# Side-chain swaps in a nanobody against a DUF503 protein

The target was a DUF503 domain-containing protein from Thermotogae.

Target sequence: MRFGRLTITAKLHMISSLKMKRSLLKHVLSRLRKDYNISIIESGLHDSKDWTELTVSIVALASGQIDSIFESIERDVSTINGLEVVSGEKETW

Starting nanobody (numbered sequentially, not by an antibody scheme): QVQLQESGGGLVQAGGSLRLSCAASGGTSSIKTMGWFRQAPGKEREFVAASSLSDGKTYYADSVRGRFTISRDNAKNTVYLEMNSLKPEDTAVYYCAAIKRKLTKYYSDELVDFWGQGTQVTVSS

Co-folded model of the target and the binder:
């Protein structure tokens, strides 16, 4: 049994207000929770219109499963119009 | 707590050189990137250079590429900024920055986790 944490930092393009940011993130987080069996939040940069930090946690039987899911999540976030992933920090234990 | 100590600033004539140092201490195992920002009077703080501590890749602002070199001493948790061909527009307070994430692009001051106190660099014409 292994645990994983992924922290994604992304640049927000075309966001003009914190209200607009929160609307985008509500959609992004809802979609990721639907597609993956994960816990996810905006874990930092809450007051930035230019940046967001998202943290994911997961439990799985093996680290290879965690790695595969994290790669898929990073890819999905990278395809969202107006988001550009600039960092993905991973830890498993 | 990570602490950053800069040194090496001073007054130099245009065309001259300076070497800045920044030593990191405290919980330094969390640091993924170290680098330099600068702030000239009346201007916003701007990115200068960064080095990823995991793979050694370096990044430079366009205004300093080819003139400045960032390097590191892993044994001392220290990064250096070798500044050559200095111009009066390089005059600024230079800040060491440490970041707990490895960035692929964009070095915003919003992403900096720890700052040094700053060291003044003055380039006279």
């Amino acid at each position: 049994m292994r645990f994983g944490r992924l922290t994604i930092t992304a640049k927000l393009h075309m966001i003009s207000s914190l209200k607009m940011k929160r609307s985008l993130l509500k959609h992004v987080l809802s979609r990721l929770r639907k597609d993956y069996n994960i816990s996810i939040i905006e874990s930092g940069l809450h007051d930035s219109k230019d940046w967001t930090e998202l943290t994911v946690s997961i439990v799985a039987l093996a680290s290879g499963q965690i790695d595969s899911i994290f790669e898929s999540i990073e890819r999905d976030v990278s395809t969202i119009n107006g988001l550009e992933v600039v960092s993905g920090e991973k830890e498993t234990w | 707590q990570v602490q950053l100590q800069e040194s090496g600033g001073g007054l130099v004539q245009a065309g001259g050189s300076l070497r800045l140092s920044c030593a990191a201490s405290g919980g330094t195992s969390s640091i993924k990137t170290m680098g330099w920002f600068r702030q000239a009077p009346g201007k916003e703080r701007e990115f200068v250079a960064a080095s990823s501590l995991s793979d050694g890749k370096t990044y430079y602002a366009d205004s300093v590429r080819g003139r400045f070199t960032i390097s590191r001493d892993n044994a001392k948790n220290t990064v250096y900024l070798e500044m050559n061909s200095l111009k009066p527009e390089d005059t600024a307070v230079y800040y060491c920055a440490a970041i707990k994430r490895k960035l692929t692009k964009y070095y915003s001051d919003e992403l900096v986790d720890f700052w040094g106190q700053g060291t003044q660099v003055t380039v006279s014409s």

Every structure and outcome here is a computer prediction, and none was measured at the bench.

## Lys105→Leu and Tyr106→Lys

Both swaps fell in the nanobody's CDR3. Lys105 formed a salt bridge with target Glu84 and lay against Val86. Tyr106 hydrogen-bonded to the same glutamate and packed against target Lys11, Trp51, Glu84 and Val86.

Set against the parent, still the starting design, the mutant was predicted to bind far worse, and it could not be placed reliably. Leucine cannot pair with a carboxylate, and lysine probably made a poor substitute for a ring next to the target's own Lys11.

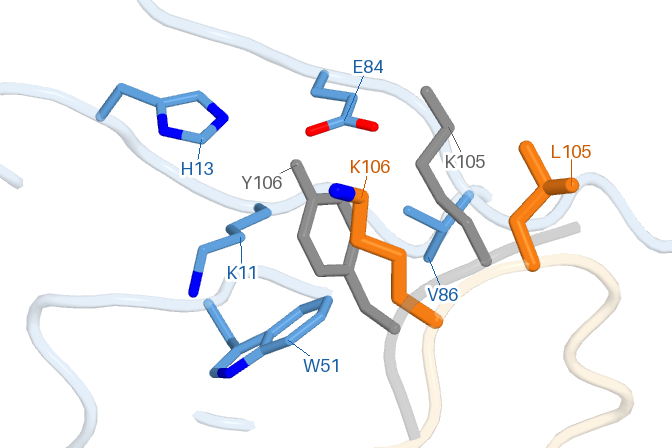
Lys105→Leu and Tyr106→Lys near target Lys11, Trp51, Glu84 and Val86, with old side chains in gray, new ones in orange and target residues in blue. Dashes in these pictures mark polar contacts in a single prediction; some don't hold up in repeat predictions, and the text doesn't count them.

## Lys105→Ser and Ser108→Gly

This mutant shortened two CDR3 side chains: Lys105, the partner of target Glu84, and Ser108, which rested on target Trp51.

The outcome was a steep decline in predicted binding, with no dependable pose. Serine lacks lysine's reach and charge, while glycine offers no side chain and frees the backbone. Either loss could have been responsible.

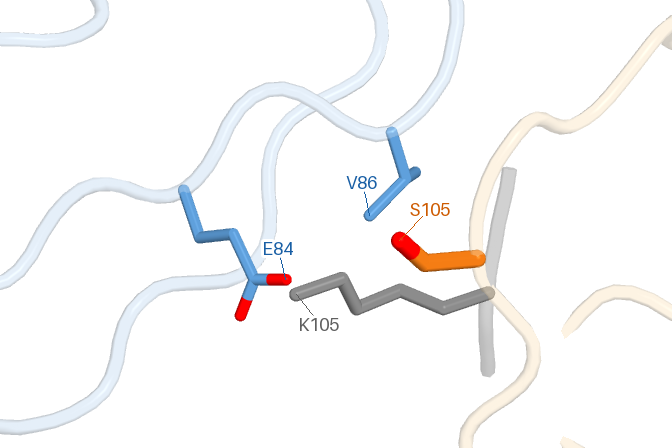
Lys105→Ser beside target Glu84 and Val86.

## Lys32→Arg and Tyr106→Lys

Lys32, in CDR1, made a salt bridge with target Glu89. Its swap kept the positive charge, while the other again removed the ring lying among target Lys11, Trp51 and Val86.

Together they greatly weakened the modelled interaction, leaving the binding geometry uncertain. I would suspect the tyrosine swap, as the more drastic chemical change, though this mutant could not separate the two.

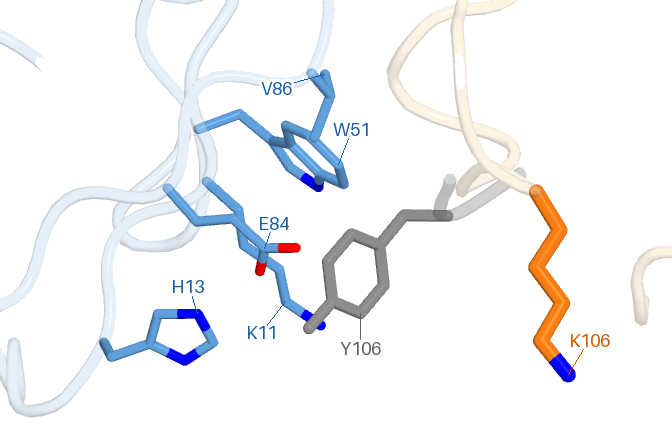
Tyr106→Lys among target Lys11, His13, Trp51, Glu84 and Val86.

## Arg101→His and Leu111→Ile

In CDR3, Arg101 formed a salt bridge with target Glu53, hydrogen-bonded to Thr9, and packed along Thr9, Ser87 and Glu89, all strand residues. The nanobody's Leu111 leaned on target Trp51.

Predicted binding after these swaps was sharply reduced, and no trustworthy complex emerged. Histidine is shorter than arginine and mostly neutral, so it probably could not maintain the Glu53 pairing. Isoleucine's earlier branch point may also have mattered.

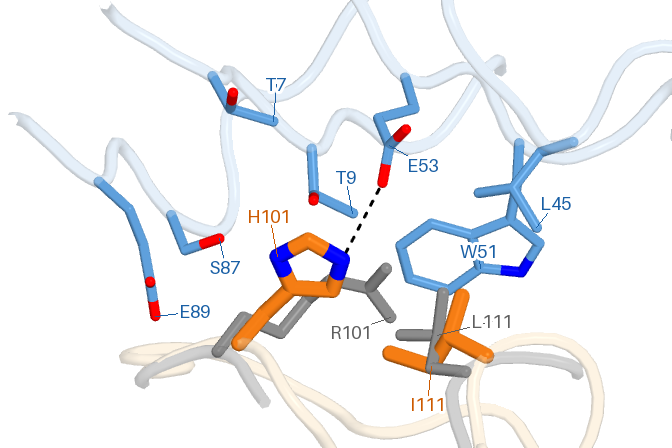
Arg101→His and Leu111→Ile with target Thr9, Trp51, Glu53, Ser87 and Glu89.

## Arg101→Gly and Tyr106→Ser

Here two large CDR3 residues became small ones. Arg101 had reached target Thr9 and Glu53, and Tyr106 had covered the patch around target Trp51 and Glu84.

This nanobody was expected to bind far more loosely than the parent, and its placement was unreliable. The likely reason was that both packing surfaces went at once, along with their polar groups.

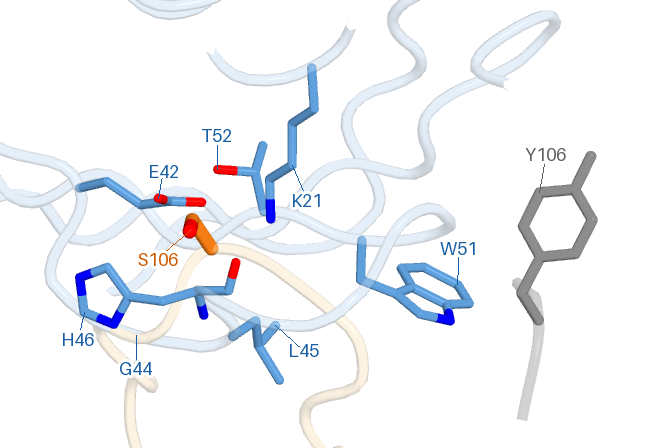
Tyr106→Ser, with the mutant laid onto the parent's pose, near target residues including Glu42, Leu45, His46 and Trp51.

## Thr104→Ser and Leu111→Tyr

Thr104 tied CDR3 to the backbone of target Val86, partly through a main-chain hydrogen bond between the two. Leu111 touched target Trp51.

The modelled grip loosened greatly, and the mutant found no convincing position. Serine keeps the hydroxyl but favors an extended backbone less than threonine does, which might have unsettled the pairing. Tyrosine may also have been too bulky beside the tryptophan.

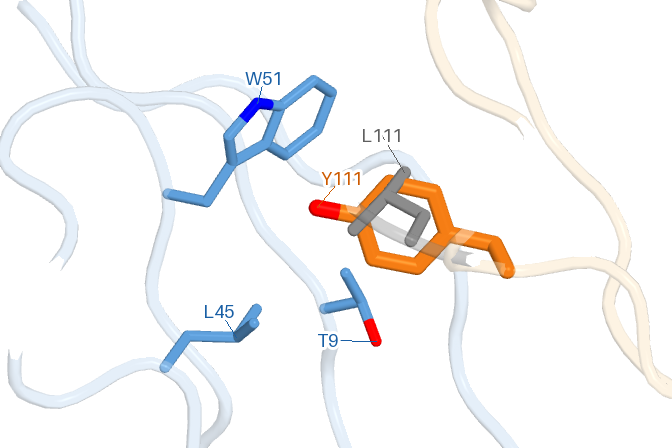
Leu111→Tyr next to target Thr9, Leu45 and Trp51.

## Arg101→Asn and Lys105→Tyr

These swaps neutralized both of CDR3's salt-bridging residues, Arg101 opposite target Glu53 and Lys105 opposite target Glu84.

Compared with the parent, computed binding was far inferior, with no clear docking arrangement. Asparagine and tyrosine can donate hydrogen bonds, but that was presumably too little to replace two positive charges facing glutamates.

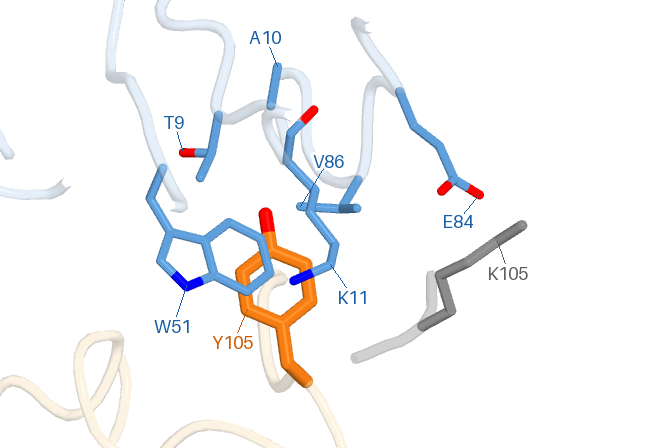
Lys105→Tyr, with the mutant laid onto the parent's pose, near target Lys11, Trp51, Glu84 and Val86.

## Arg101→Asn and Ser108→Asp

Asparagine again replaced the arginine that paired with target Glu53. This time the accompanying swap put an acid at Ser108, against target Trp51.

The result was a large drop in predicted binding and an unresolved pose. Both swaps made CDR3 more negative, which probably suited it poorly to a site carrying Asp50, Glu53, Glu84 and Glu89.

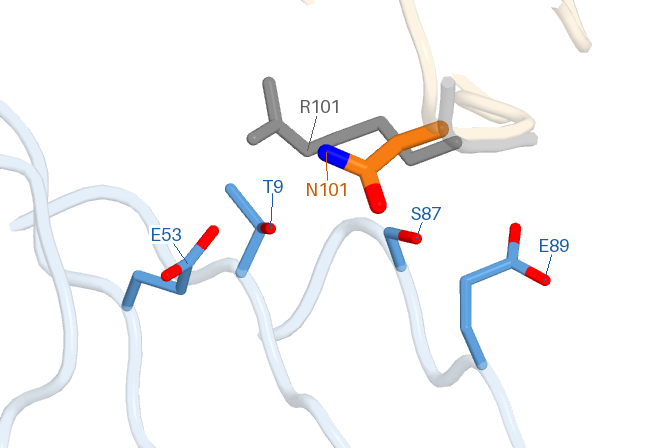
Arg101→Asn facing target Thr9, Glu53, Ser87 and Glu89.

## Leu103→Gln and Leu111→Met

Of these two CDR3 leucines, Leu103 only grazed target Val86 and Ser87, while Leu111 sat against target Trp51.

The pair severely weakened the predicted interaction, and the model gave no firm placement. Such modest contacts do not readily explain so large an effect. One or both leucines may have helped hold the loop in shape.

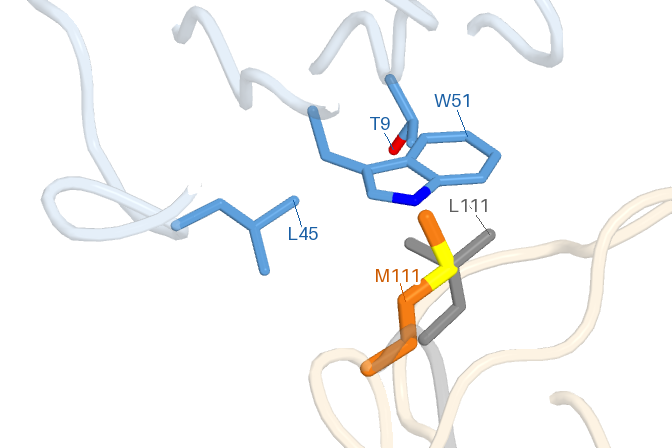
Leu111→Met beside target Thr9, Leu45 and Trp51.

## Glu110→Asn and Leu111→Phe

Both CDR3 residues packed against target Trp51. Glu110 also hydrogen-bonded to that tryptophan and to Ser48, although it sat close to the like charge of target Asp50.

Modelled binding was much reduced, and no reliable contacts could be read. Any relief of repulsion from Asp50 was apparently outweighed, perhaps because asparagine fell short of Ser48 or phenylalanine crowded Trp51.

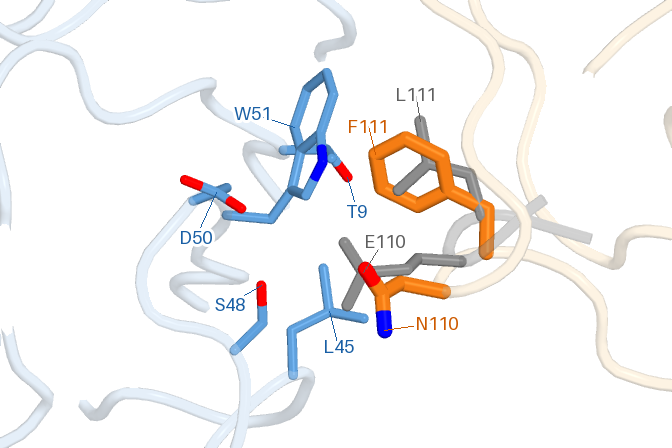
Glu110→Asn and Leu111→Phe around target Leu45, Ser48, Asp50 and Trp51.

## Lys32→Tyr and Arg101→Leu

This mutant replaced the positive partners of two target glutamates, CDR1's Lys32 at Glu89 and CDR3's Arg101 at Glu53.

It was predicted to bind more loosely than the parent, a clear loss but milder than the earlier ones. Tyr32 made no lasting contact, and Leu101 kept only the packing on target Thr9. The nanobody also lost Lys102's backbone hydrogen bonds to target Ser87 and Glu89, and Glu110's bond to Trp51. Leucine may have preserved enough of arginine's hydrocarbon stem to keep the loop docked, but both salt bridges were gone.

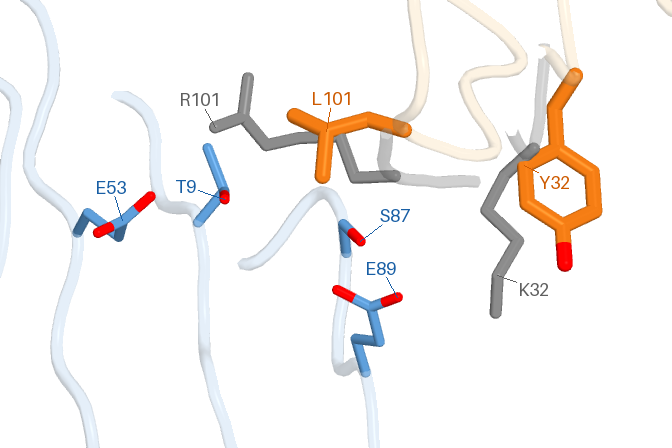
Arg101→Leu and Lys32→Tyr with target Thr9, Glu53, Ser87 and Glu89.

## Arg101→Gln and Leu111→Phe

Glutamine took the place of the arginine spanning target Thr9, Glu53, Ser87 and Glu89, and phenylalanine that of the leucine on target Trp51.

The predicted hold slackened greatly, with no well-defined pose. Glutamine retains some length and hydrogen bonding but no charge, so the salt bridge was a plausible loss. The larger ring at 111 may have added to it.

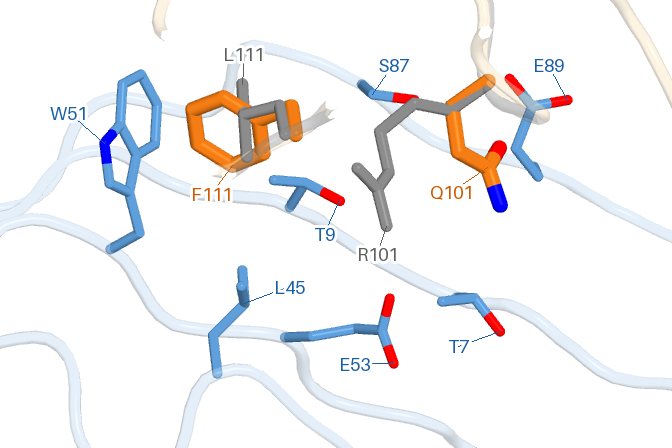
Arg101→Gln and Leu111→Phe, with the mutant laid onto the parent's pose, near target Thr9, Trp51, Glu53 and Glu89.

## Thr33→Met and Asp109→Ser

Neither Thr33 in CDR1 nor Asp109 in CDR3 had a consistent contact with the target.

Against the parent, this mutant's predicted binding was far superior, and it became the new parent. Met33 and Ser109 made no steady contacts either, and Glu110 even lost its hydrogen bond to target Trp51, so the contacts do not explain the gain. Removing an acid may have eased repulsion from the acidic site, or methionine may have supported the loops. Neither swap was tested alone.

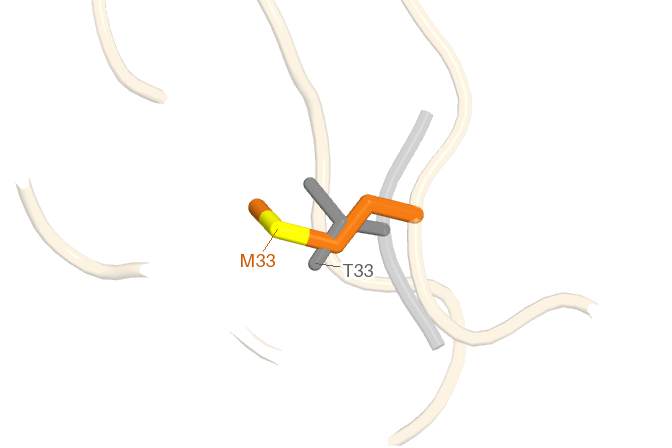
Thr33→Met, with no target residue close enough to be drawn.

## Ser108→Gly and Leu111→Ile

On the parent now carrying Met33 and Ser109, these swaps altered two CDR3 residues that packed against target Trp51.

The outcome was a large decline in computed binding, and the placement became uncertain. Deleting one side chain and reshaping the other probably spoiled the fit around the indole ring, and glycine may have made the loop floppier.

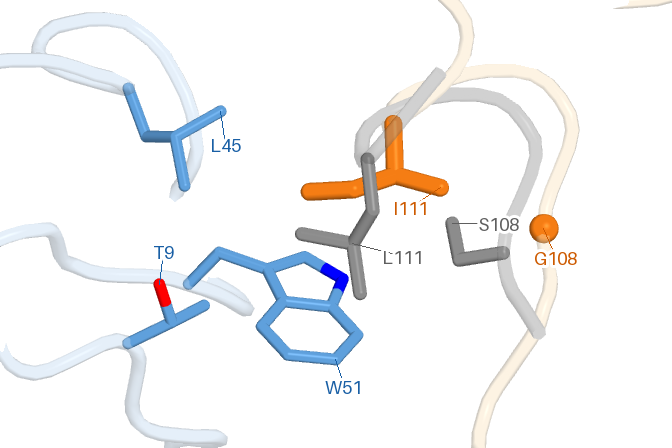
Leu111→Ile and Ser108→Gly near target Thr9, Leu45 and Trp51.

## Arg101→Pro and Leu111→Tyr

Proline replaced the arginine bonded to target Thr9 and Glu53, while tyrosine replaced the leucine against target Trp51.

These swaps greatly weakened the predicted interaction and left no credible pose. Besides removing the charge, proline restricts the backbone, which could have disturbed neighboring Lys102 where it met the target strand. Tyrosine's bulk was again a possible contributor.

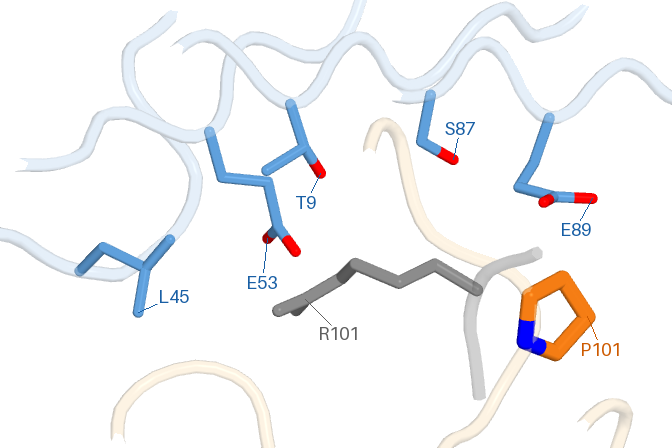
Arg101→Pro, with the mutant laid onto the parent's pose, beside target Thr9, Glu53, Ser87 and Glu89.

## Ser108→Leu and Glu110→Gln

Ser108 and Glu110 both lay against target Trp51. In this parent, Glu110 still hydrogen-bonded to target Ser48 and remained close to Asp50.

Expected binding fell steeply, and the nanobody could not be positioned with confidence. Glutamine is nearly glutamate's shape, so leucine crowding the serine's place seems a likely cause. A need for the carboxylate at Ser48 could not be excluded.

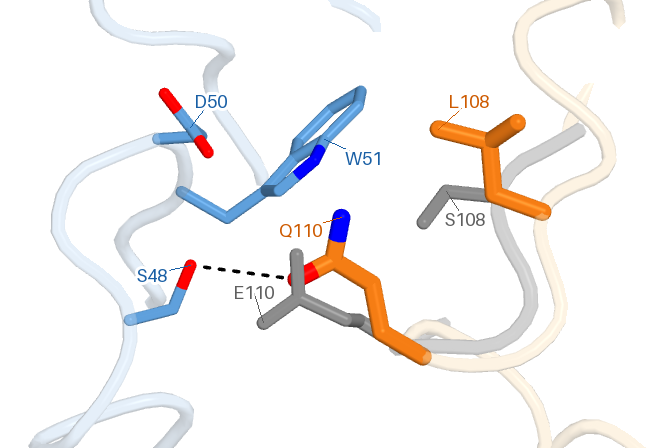
Glu110→Gln and Ser108→Leu beside target Ser48, Asp50 and Trp51.

## Leu103→Asn and Leu111→Ile

In the current parent, Leu103 packed against target Val86, and Leu111 still met target Trp51.

The mutant was predicted to be a far looser binder, with no settled orientation. A polar amide is a poor match for valine, and isoleucine's shape may not have suited position 111. Every swap of Leu111 had accompanied a loss, though always alongside a second change.

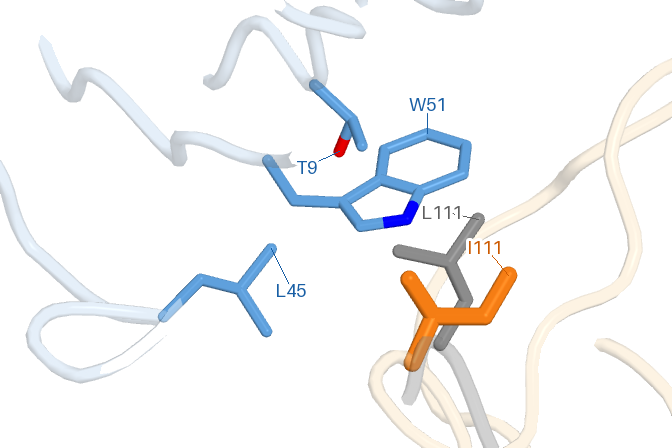
Leu111→Ile next to target Thr9, Leu45 and Trp51.

## Lys32→Arg and Tyr107→Trp

In CDR1, Lys32 packed against target Glu89 and formed a salt bridge with it. Tyr107, in CDR3, had no persistent target contact.

The modelled grip tightened clearly, and both swaps were kept. Arg32 preserved the packing and the salt bridge, while Trp107 made no steady contact, so the contacts leave the gain unexplained. Arginine's broad guanidinium may have engaged the glutamate better, or tryptophan may have braced the loop. The result also suggested that Tyr106→Lys was the main liability in the earlier mutant containing Arg32, although the parents differed.

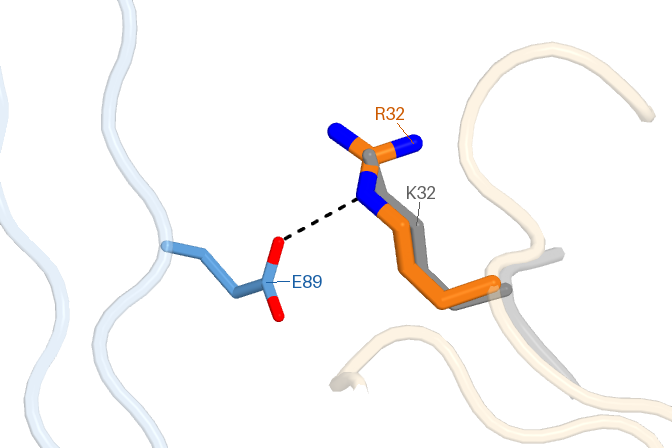
Lys32→Arg opposite target Glu89.

## What this target wants from a binder

The best design carried Lys32→Arg, Thr33→Met, Tyr107→Trp and Asp109→Ser. It was predicted to bind far better than the starting nanobody, with moderate confidence in the modelled interface.

Final sequence: QVQLQESGGGLVQAGGSLRLSCAASGGTSSIRMMGWFRQAPGKEREFVAASSLSDGKTYYADSVRGRFTISRDNAKNTVYLEMNSLKPEDTAVYYCAAIKRKLTKYWSSELVDFWGQGTQVTVSS

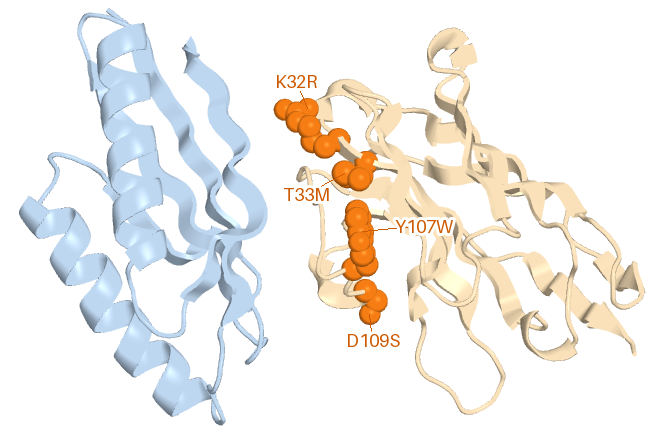
The whole final complex, with the target in pale blue, the nanobody in pale orange and the side chains that differ from the start as orange spheres.

The predictions favored long, positive side chains opposite three glutamates on the target's strands: Arg32 at Glu89, Arg101 at Glu53 and Lys105 at Glu84. Arg101 also bonded to target Thr9, and Lys102 kept a backbone hydrogen bond to target Glu89.

They also favored a close fit around target Trp51. The nanobody's Tyr106 supplied a ring for packing there and a hydroxyl suited to target Glu84. Around the same tryptophan sat a small Ser108, an aliphatic Leu111 and Glu110, which bonded to target Ser48 despite the nearby Asp50.

The models argued against removing those positive charges, giving up the ring at 106, resizing 108 or 111, neutralizing 110, or making 103 polar. Because all swaps came in pairs, these remain inferences about individual positions. Both predicted gains came from keeping the chemistry of the contacts while changing neighboring residues that had no steady contact with the target.